The target is RelE, an addiction module toxin from Candidatus Kaiserbacteria. The site is a largely helical surface, with hydrophobic side chains beside charged ones, and the binder is a 122-residue nanobody.

Target sequence: MYSIVSSHRFSRSLKKIQTSGTFSTSAASNFELIVICLKRGQAVLTTRRDHALASDMSAYRECHIKGDLLLVYRRFDSELIIELVDIGTHAQIFG

Starting nanobody: QVQLVESGGGSVQAGGSLRLSCAASGSGFDINTMGWYRQAPGKQRELVAAILAGIVIYYADFVKGRFTISRDNAKNTVYLQMNSLKPEDTAVYYCKAVAIDERNPDEVYDYWGQGTQVTVSS

The predicted pose of the binder on its target:
């Protein structure tokens, strides 16, 4: 089972989203489900459109928490670690 | 199996404060989420606050900055500091944990405490 860690970038982005009020109850529930799947080493559900990022960031994966709210993460299979890298809209993460 | 023991409830006048504690015990489980729910007589049980994945703090809208959730990971203990209490906060408060069986990760369980009464008088 994987351990979850968060980057400083994730923590700052999360604070912004929570302060703006865009982290709804349903987003919190979906985030929990995603993290449980990641800890179990299971594939994220296809309805969350999980995929590897473009070639210059191909070590990272993104999935949809709700609507345009995204989670960016990375897996370290040898260490059994999932790093939560960023959270936010596509524009906030990549823009 | 995970066992949850709540403490810290009681009676207080409006405007007062209480601090709830919930200690989780048990082996062979990864405790992903800990949080607090409440239920007033004749109402549905509702989420108050939670720490998701040990990282993400969520508060219900009615909290409005009056309550603070925290967790001591070394003790597997979650706290709810409740300030500026109102009579509307009168309820039984339940601790909840969402846990993954480390030996059988397909098994995810909800565990609930027995509840602790909070009474706020005007």

All structures and binding outcomes here are computed, not measured. Numbering runs sequentially along each chain, not by an antibody scheme. Swaps are always in the nanobody, and the residues they contact are always RelE's. Each variant is built on the running best and compared with it.

Problem: CDR1's Asn32 hydrogen-bonds to target Lys39 and touches Ile36, as does CDR3's Val108. What do Asn32Phe and Val108Met do?

Solution: Predicted affinity falls sharply, and the complex cannot be modelled reliably. Phenylalanine cannot keep the side-chain hydrogen bond, though either swap could be responsible.

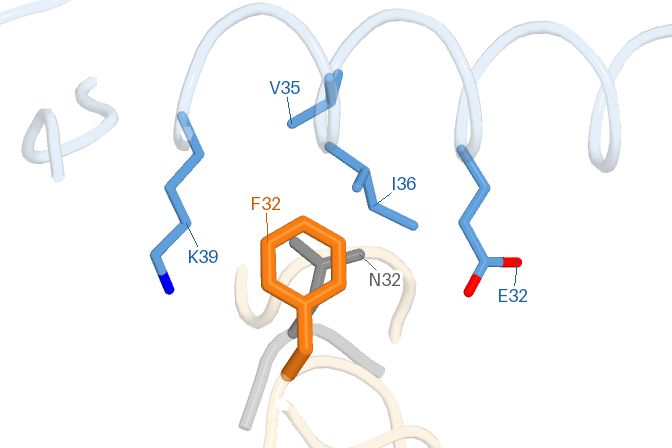
Asn32Phe near target Ile36 and Lys39, with the old side chain gray, the new one orange and target residues blue. The close-ups each come from a single predicted structure, whose polar contacts are dashed; a bond that most other predictions lack is treated as absent in the text.

Problem: In CDR2, Ala53 touches target Val35, while Tyr58 lies against Thr25 and Ala28, hydrogen-bonding to the threonine. How do Ala53Asp and Tyr58Leu fare?

Solution: The variant is a poorer predicted binder, with an uncertain pose. A charge beside hydrophobic Val35 is a plausible cost.

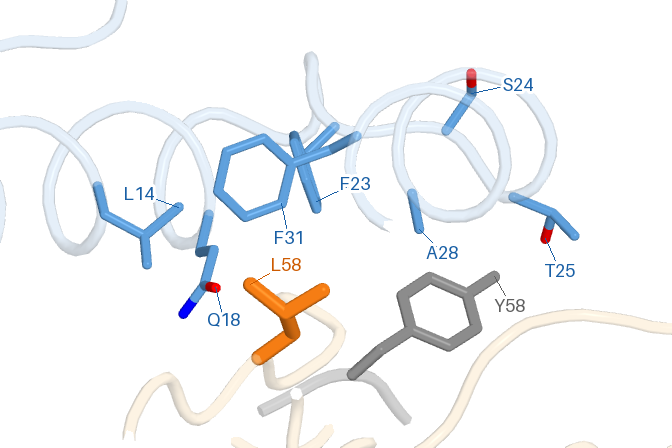
Tyr58Leu near target Thr25 and Ala28.

Problem: CDR1's Thr33 hydrogen-bonds to target Glu32, and CDR2's Ile57 makes a backbone hydrogen bond to Gln18. What follows from Thr33Asp and Ile57Gln?

Solution: This variant scores far below the running best and has no dependable pose. Aspartate would face another negative charge, making repulsion a likely contributor.

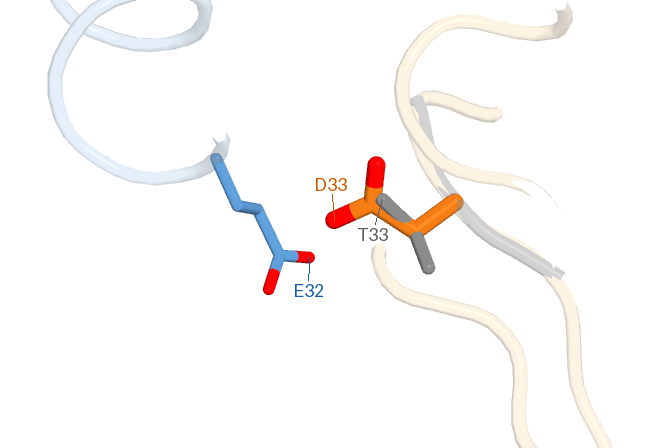
Thr33Asp beside target Glu32, overlaid on the earlier design's pose.

Problem: Thr33 bonds to target Glu32, and CDR2's Leu52 rests on Ala28 and Phe31. What about Thr33Asn with Leu52Ile?

Solution: A weaker binder is expected, and its placement is unclear. Both swaps keep the general chemistry, so shape may matter here.

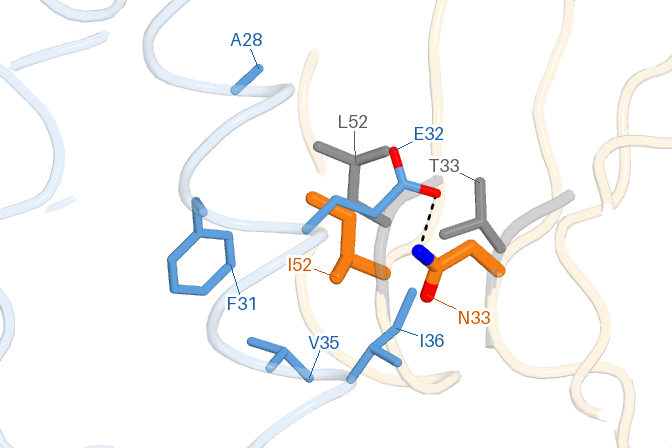
Leu52Ile and Thr33Asn near target Ala28, Phe31 and Glu32.

Problem: Tyr58 contacts target Thr25 and Ala28, and CDR3's Glu102 grazes Met1. What happens with Tyr58Trp and Glu102Arg?

Solution: Predicted affinity hardly moves, and the starting design stays. Tryptophan spreads over Phe23, Ser24, Thr25 and Ala28 without the hydrogen bond, while arginine leans on Met1. More contact need not improve a prediction.

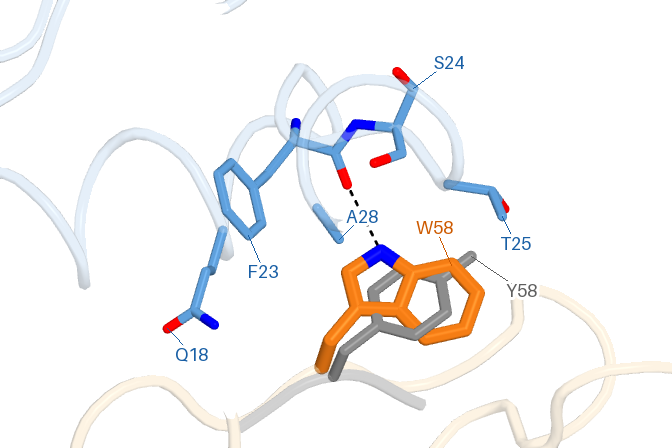
Tyr58Trp near target Phe23, Ser24, Thr25 and Ala28.

Problem: Ala53 touches only target Val35, and Tyr58 still bonds to Thr25. How do Ala53Val and Tyr58Ile compare?

Solution: This is a better predicted binder and becomes the running best. Val53 reaches Glu32, Val35 and Ile36, whereas Ile58 only brushes Ala28. Nearby contacts shift, with nanobody Ile55 gaining Phe10 as Val56 loses it. Fuller packing against the helix may outweigh the lost hydrogen bond.

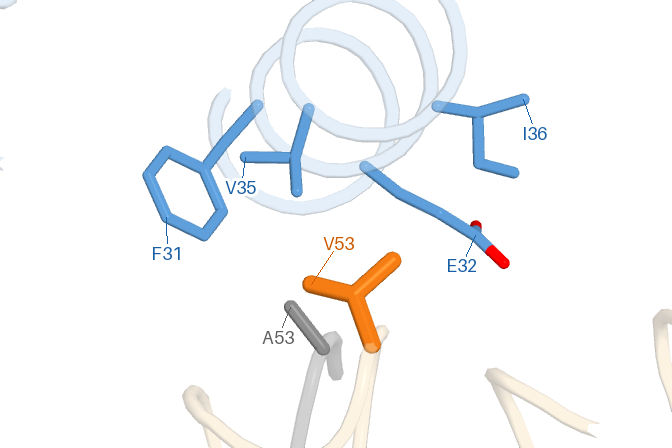
Ala53Val against target Glu32, Val35 and Ile36.

Problem: In CDR3, Pro105 and Asp106 make backbone hydrogen bonds to target Arg40, and Asp106 also bonds to Gln42. What do Pro105Thr and Asp106Tyr bring?

Solution: Predicted affinity rises, and both swaps are kept. Thr105 makes little contact, but Tyr106 retains its backbone bond and lies against Arg40. Aromatic rings pair well with arginine, which may explain the gain.

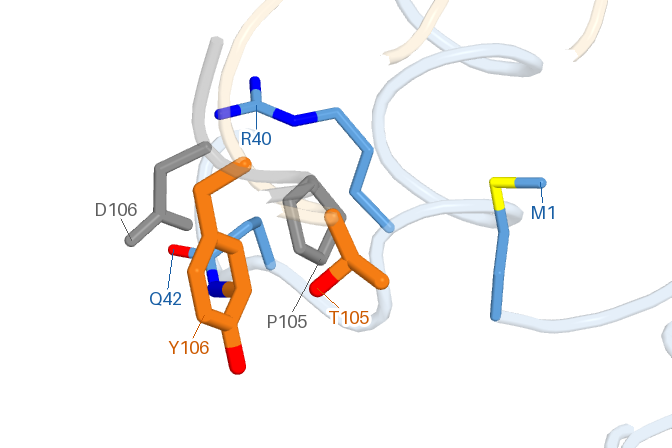
Asp106Tyr and Pro105Thr near target Arg40 and Gln42.

Problem: CDR2's Ile55 now touches target Phe10 and Phe31, and Tyr106 lies against Arg40. What is the effect of Ile55Val and Tyr106Ile?

Solution: The variant is expected to be a much weaker binder. Val55 meets Ile4 instead of the phenylalanines, and Ile106 keeps only the backbone bond. Nanobody Val53 also loses Phe31 and Ile36. Poorer packing in either loop could account for it.

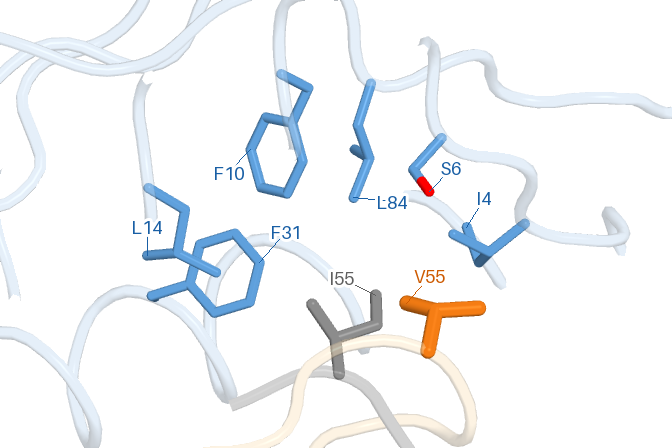
Ile55Val among target Ile4, Phe10 and Phe31.

Problem: Ile58 skims target Ala28, and CDR3's Glu107 skims Arg40. How does Ile58Tyr with Glu107Thr turn out?

Solution: It scores below the running best. Tyr58 regains hydrogen bonding to Thr25, and Thr107 stays marginal. However, Val53 loses Ile36 and Ile55 loses Phe10, so the ring may hold CDR2 in a less favorable position. Removing a negative charge near Arg40 could also contribute.

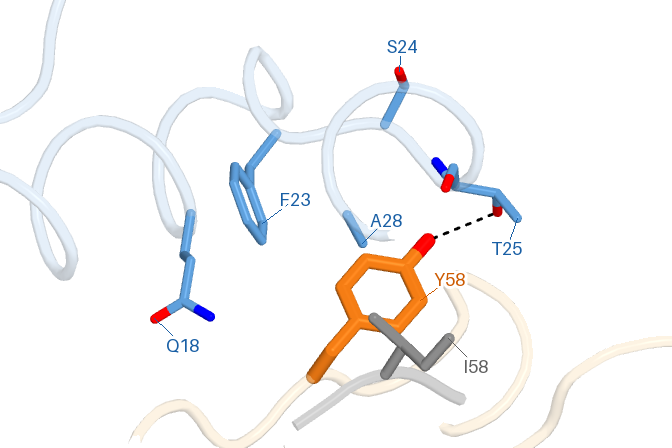
Ile58Tyr near target Phe23, Thr25 and Ala28.

Problem: Thr33 bonds to target Glu32, and Tyr106 flanks Arg40. What comes of Thr33Tyr and Tyr106His?

Solution: The result is a far poorer predicted binder with no trustworthy pose. A ring may be too large at 33, and histidine offers Arg40 a smaller surface.

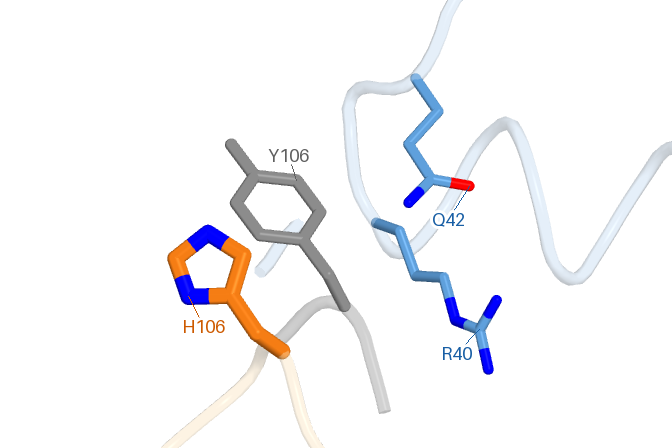
Tyr106His near target Arg40 and Gln42.

Problem: CDR1's Asp30 touches target Met1 and forms a salt bridge with Lys39, while Val108 now touches Arg40. What do Asp30Ser and Val108Ile change?

Solution: Predicted affinity falls steeply. Ile108 adds contact with Ile36, but Ser30 loses the salt bridge and nearly leaves Met1. The missing charge pair is the likelier cause.

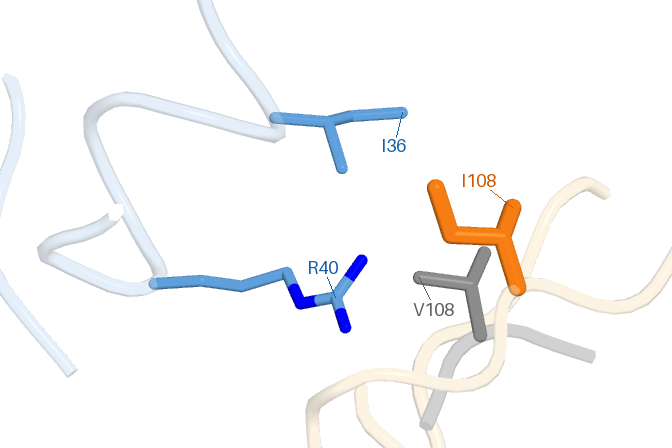
Val108Ile near target Ile36 and Arg40.

Problem: Ile55 sits against target Phe10 and Phe31, and Tyr106 against Arg40. Where do Ile55Val and Tyr106Ser lead?

Solution: The variant scores well below the running best, a large drop. Val55 touches Leu84 instead, and Ser106 holds only the backbone bond. Both Ile55Val variants also remove the ring at 106, so the two effects cannot be separated.

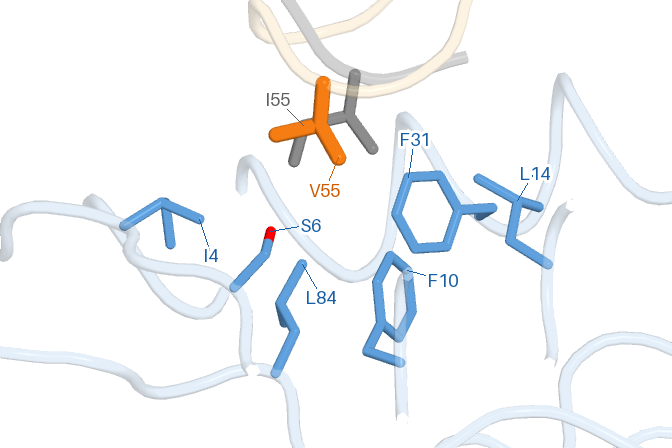
Ile55Val among target Phe10, Phe31 and Leu84.

Problem: With Thr33 bonded to target Glu32 and Tyr106 beside Arg40, what do Thr33Phe and Tyr106Trp do?

Solution: A far weaker binder is expected, and the pose is unresolved. Phenylalanine removes the hydroxyl and adds bulk at 33, which may mask how tryptophan itself behaves.

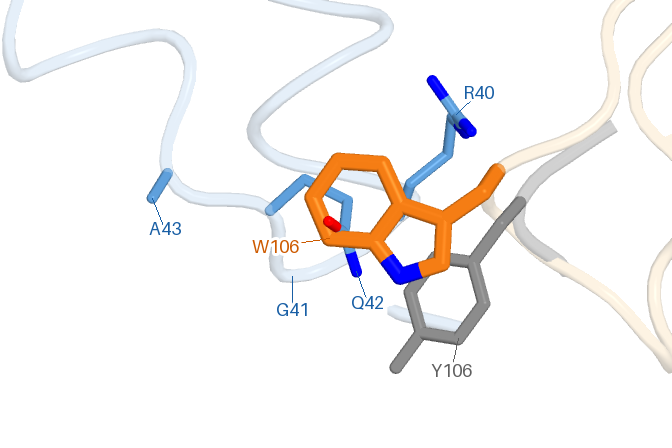
Tyr106Trp near target Arg40 and Gln42, overlaid on the earlier design's pose.

Problem: Asp30 pairs with target Lys39, and Glu107 lightly touches Arg40. How do Asp30Val and Glu107Gln fare?

Solution: Predicted affinity falls a long way, and no reliable pose emerges. Both swaps remove negative charge near basic target residues, and the loss at 30 again suggests that the salt bridge matters.

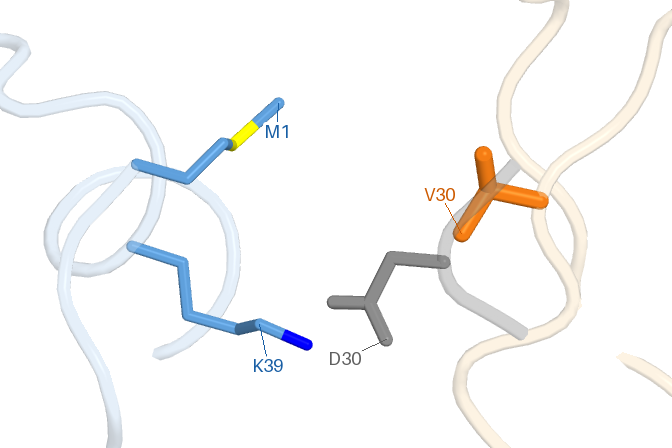
Asp30Val near target Met1 and Lys39.

Problem: Thr33 bonds to target Glu32, and Glu102 now rests on Met1. What follows from Thr33Asp and Glu102Phe?

Solution: This is a much poorer predicted binder. Phe102 still touches Met1, but Asp33 puts its negative charge beside Glu32, and Val53 loses Glu32 and Ile36. Repulsion probably disturbs the neighboring packing.

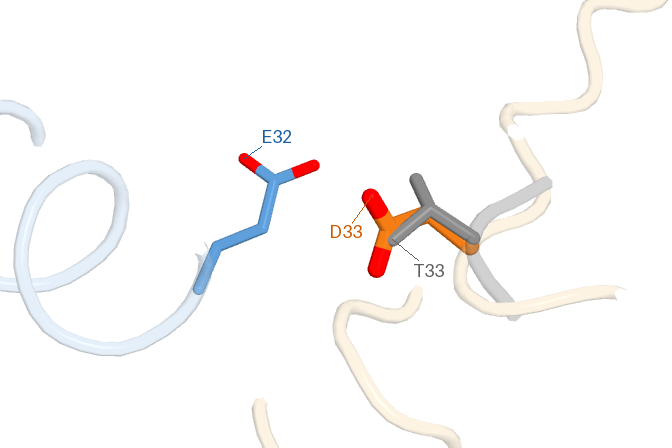
Thr33Asp beside target Glu32.

Problem: Asn32 touches and hydrogen-bonds to target Lys39, while CDR2's Val56 contacts Leu14, Phe23 and Phe31. What about Asn32Ser and Val56Met?

Solution: The variant scores above the running best and replaces it. Ser32 keeps the hydrogen bond with a smaller side chain. Met56 trades Leu14 for Ala28 and retains both phenylalanines. Flexible methionine may fit between the rings better, though either swap could supply the gain.

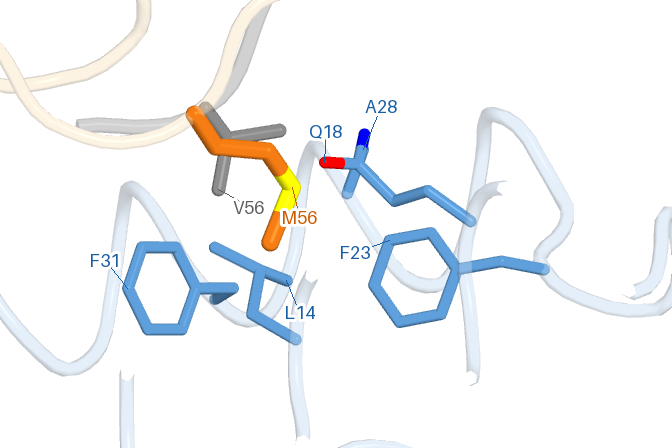
Val56Met among target Leu14, Phe23, Ala28 and Phe31.

Problem: Ser32 bonds to target Lys39, and CDR3's Ile100 touches Met1, Lys39 and Arg40. What happens with Ser32Pro and Ile100Arg?

Solution: Predicted affinity falls heavily, leaving the pose in doubt. Proline lacks serine's hydroxyl, and arginine would bring positive charge to an already positive patch.

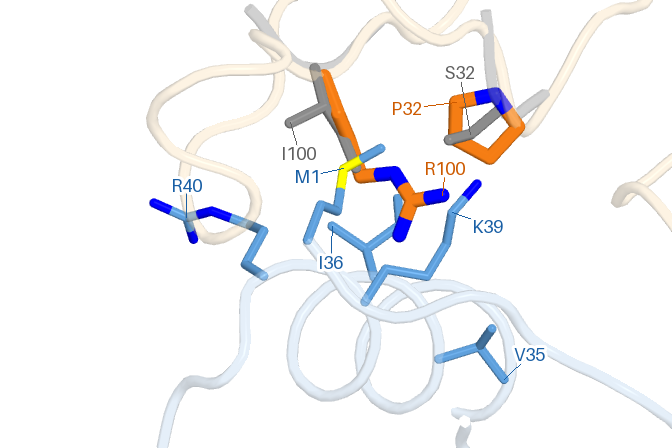
Ile100Arg and Ser32Pro near target Met1, Lys39 and Arg40, overlaid on the earlier design's pose.

The best design overall carries Asn32Ser, Ala53Val, Val56Met, Tyr58Ile, Pro105Thr and Asp106Tyr. It is a far better predicted binder than the start, with a confidently modelled interface.

Final nanobody: QVQLVESGGGSVQAGGSLRLSCAASGSGFDISTMGWYRQAPGKQRELVAAILVGIMIIYADFVKGRFTISRDNAKNTVYLQMNSLKPEDTAVYYCKAVAIDERNTYEVYDYWGQGTQVTVSS

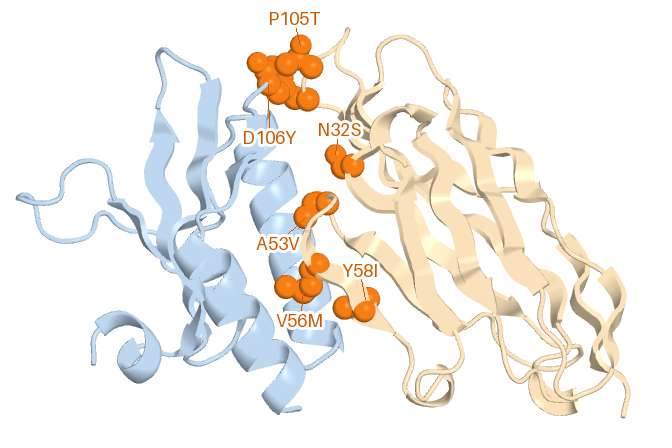
The final complex, with the target pale blue, the nanobody pale orange and changed side chains as orange spheres.

Against RelE, the predictions favor a hydrophobic CDR2. Leu52, Val53, Ile55 and Met56 together cover target Phe10, Phe23, Ala28, Phe31, Val35 and Ile36, while the backbone of nanobody Ile57 bonds to Gln18. Position 58 appears to need little contact.

In CDR1 they favor an acid at 30 and a small hydrogen-bonding residue at 32, both facing target Lys39, and threonine at 33 for target Glu32. In CDR3 they favor isoleucine at 100 and tyrosine at 106 against target Arg40.

They disfavor losing the charge at 30, replacing Thr33 (especially with an acid or a ring), putting charge at 53 or 100, and shrinking 55 and 106 together. Because every variant carries paired swaps, each single-position preference remains an inference.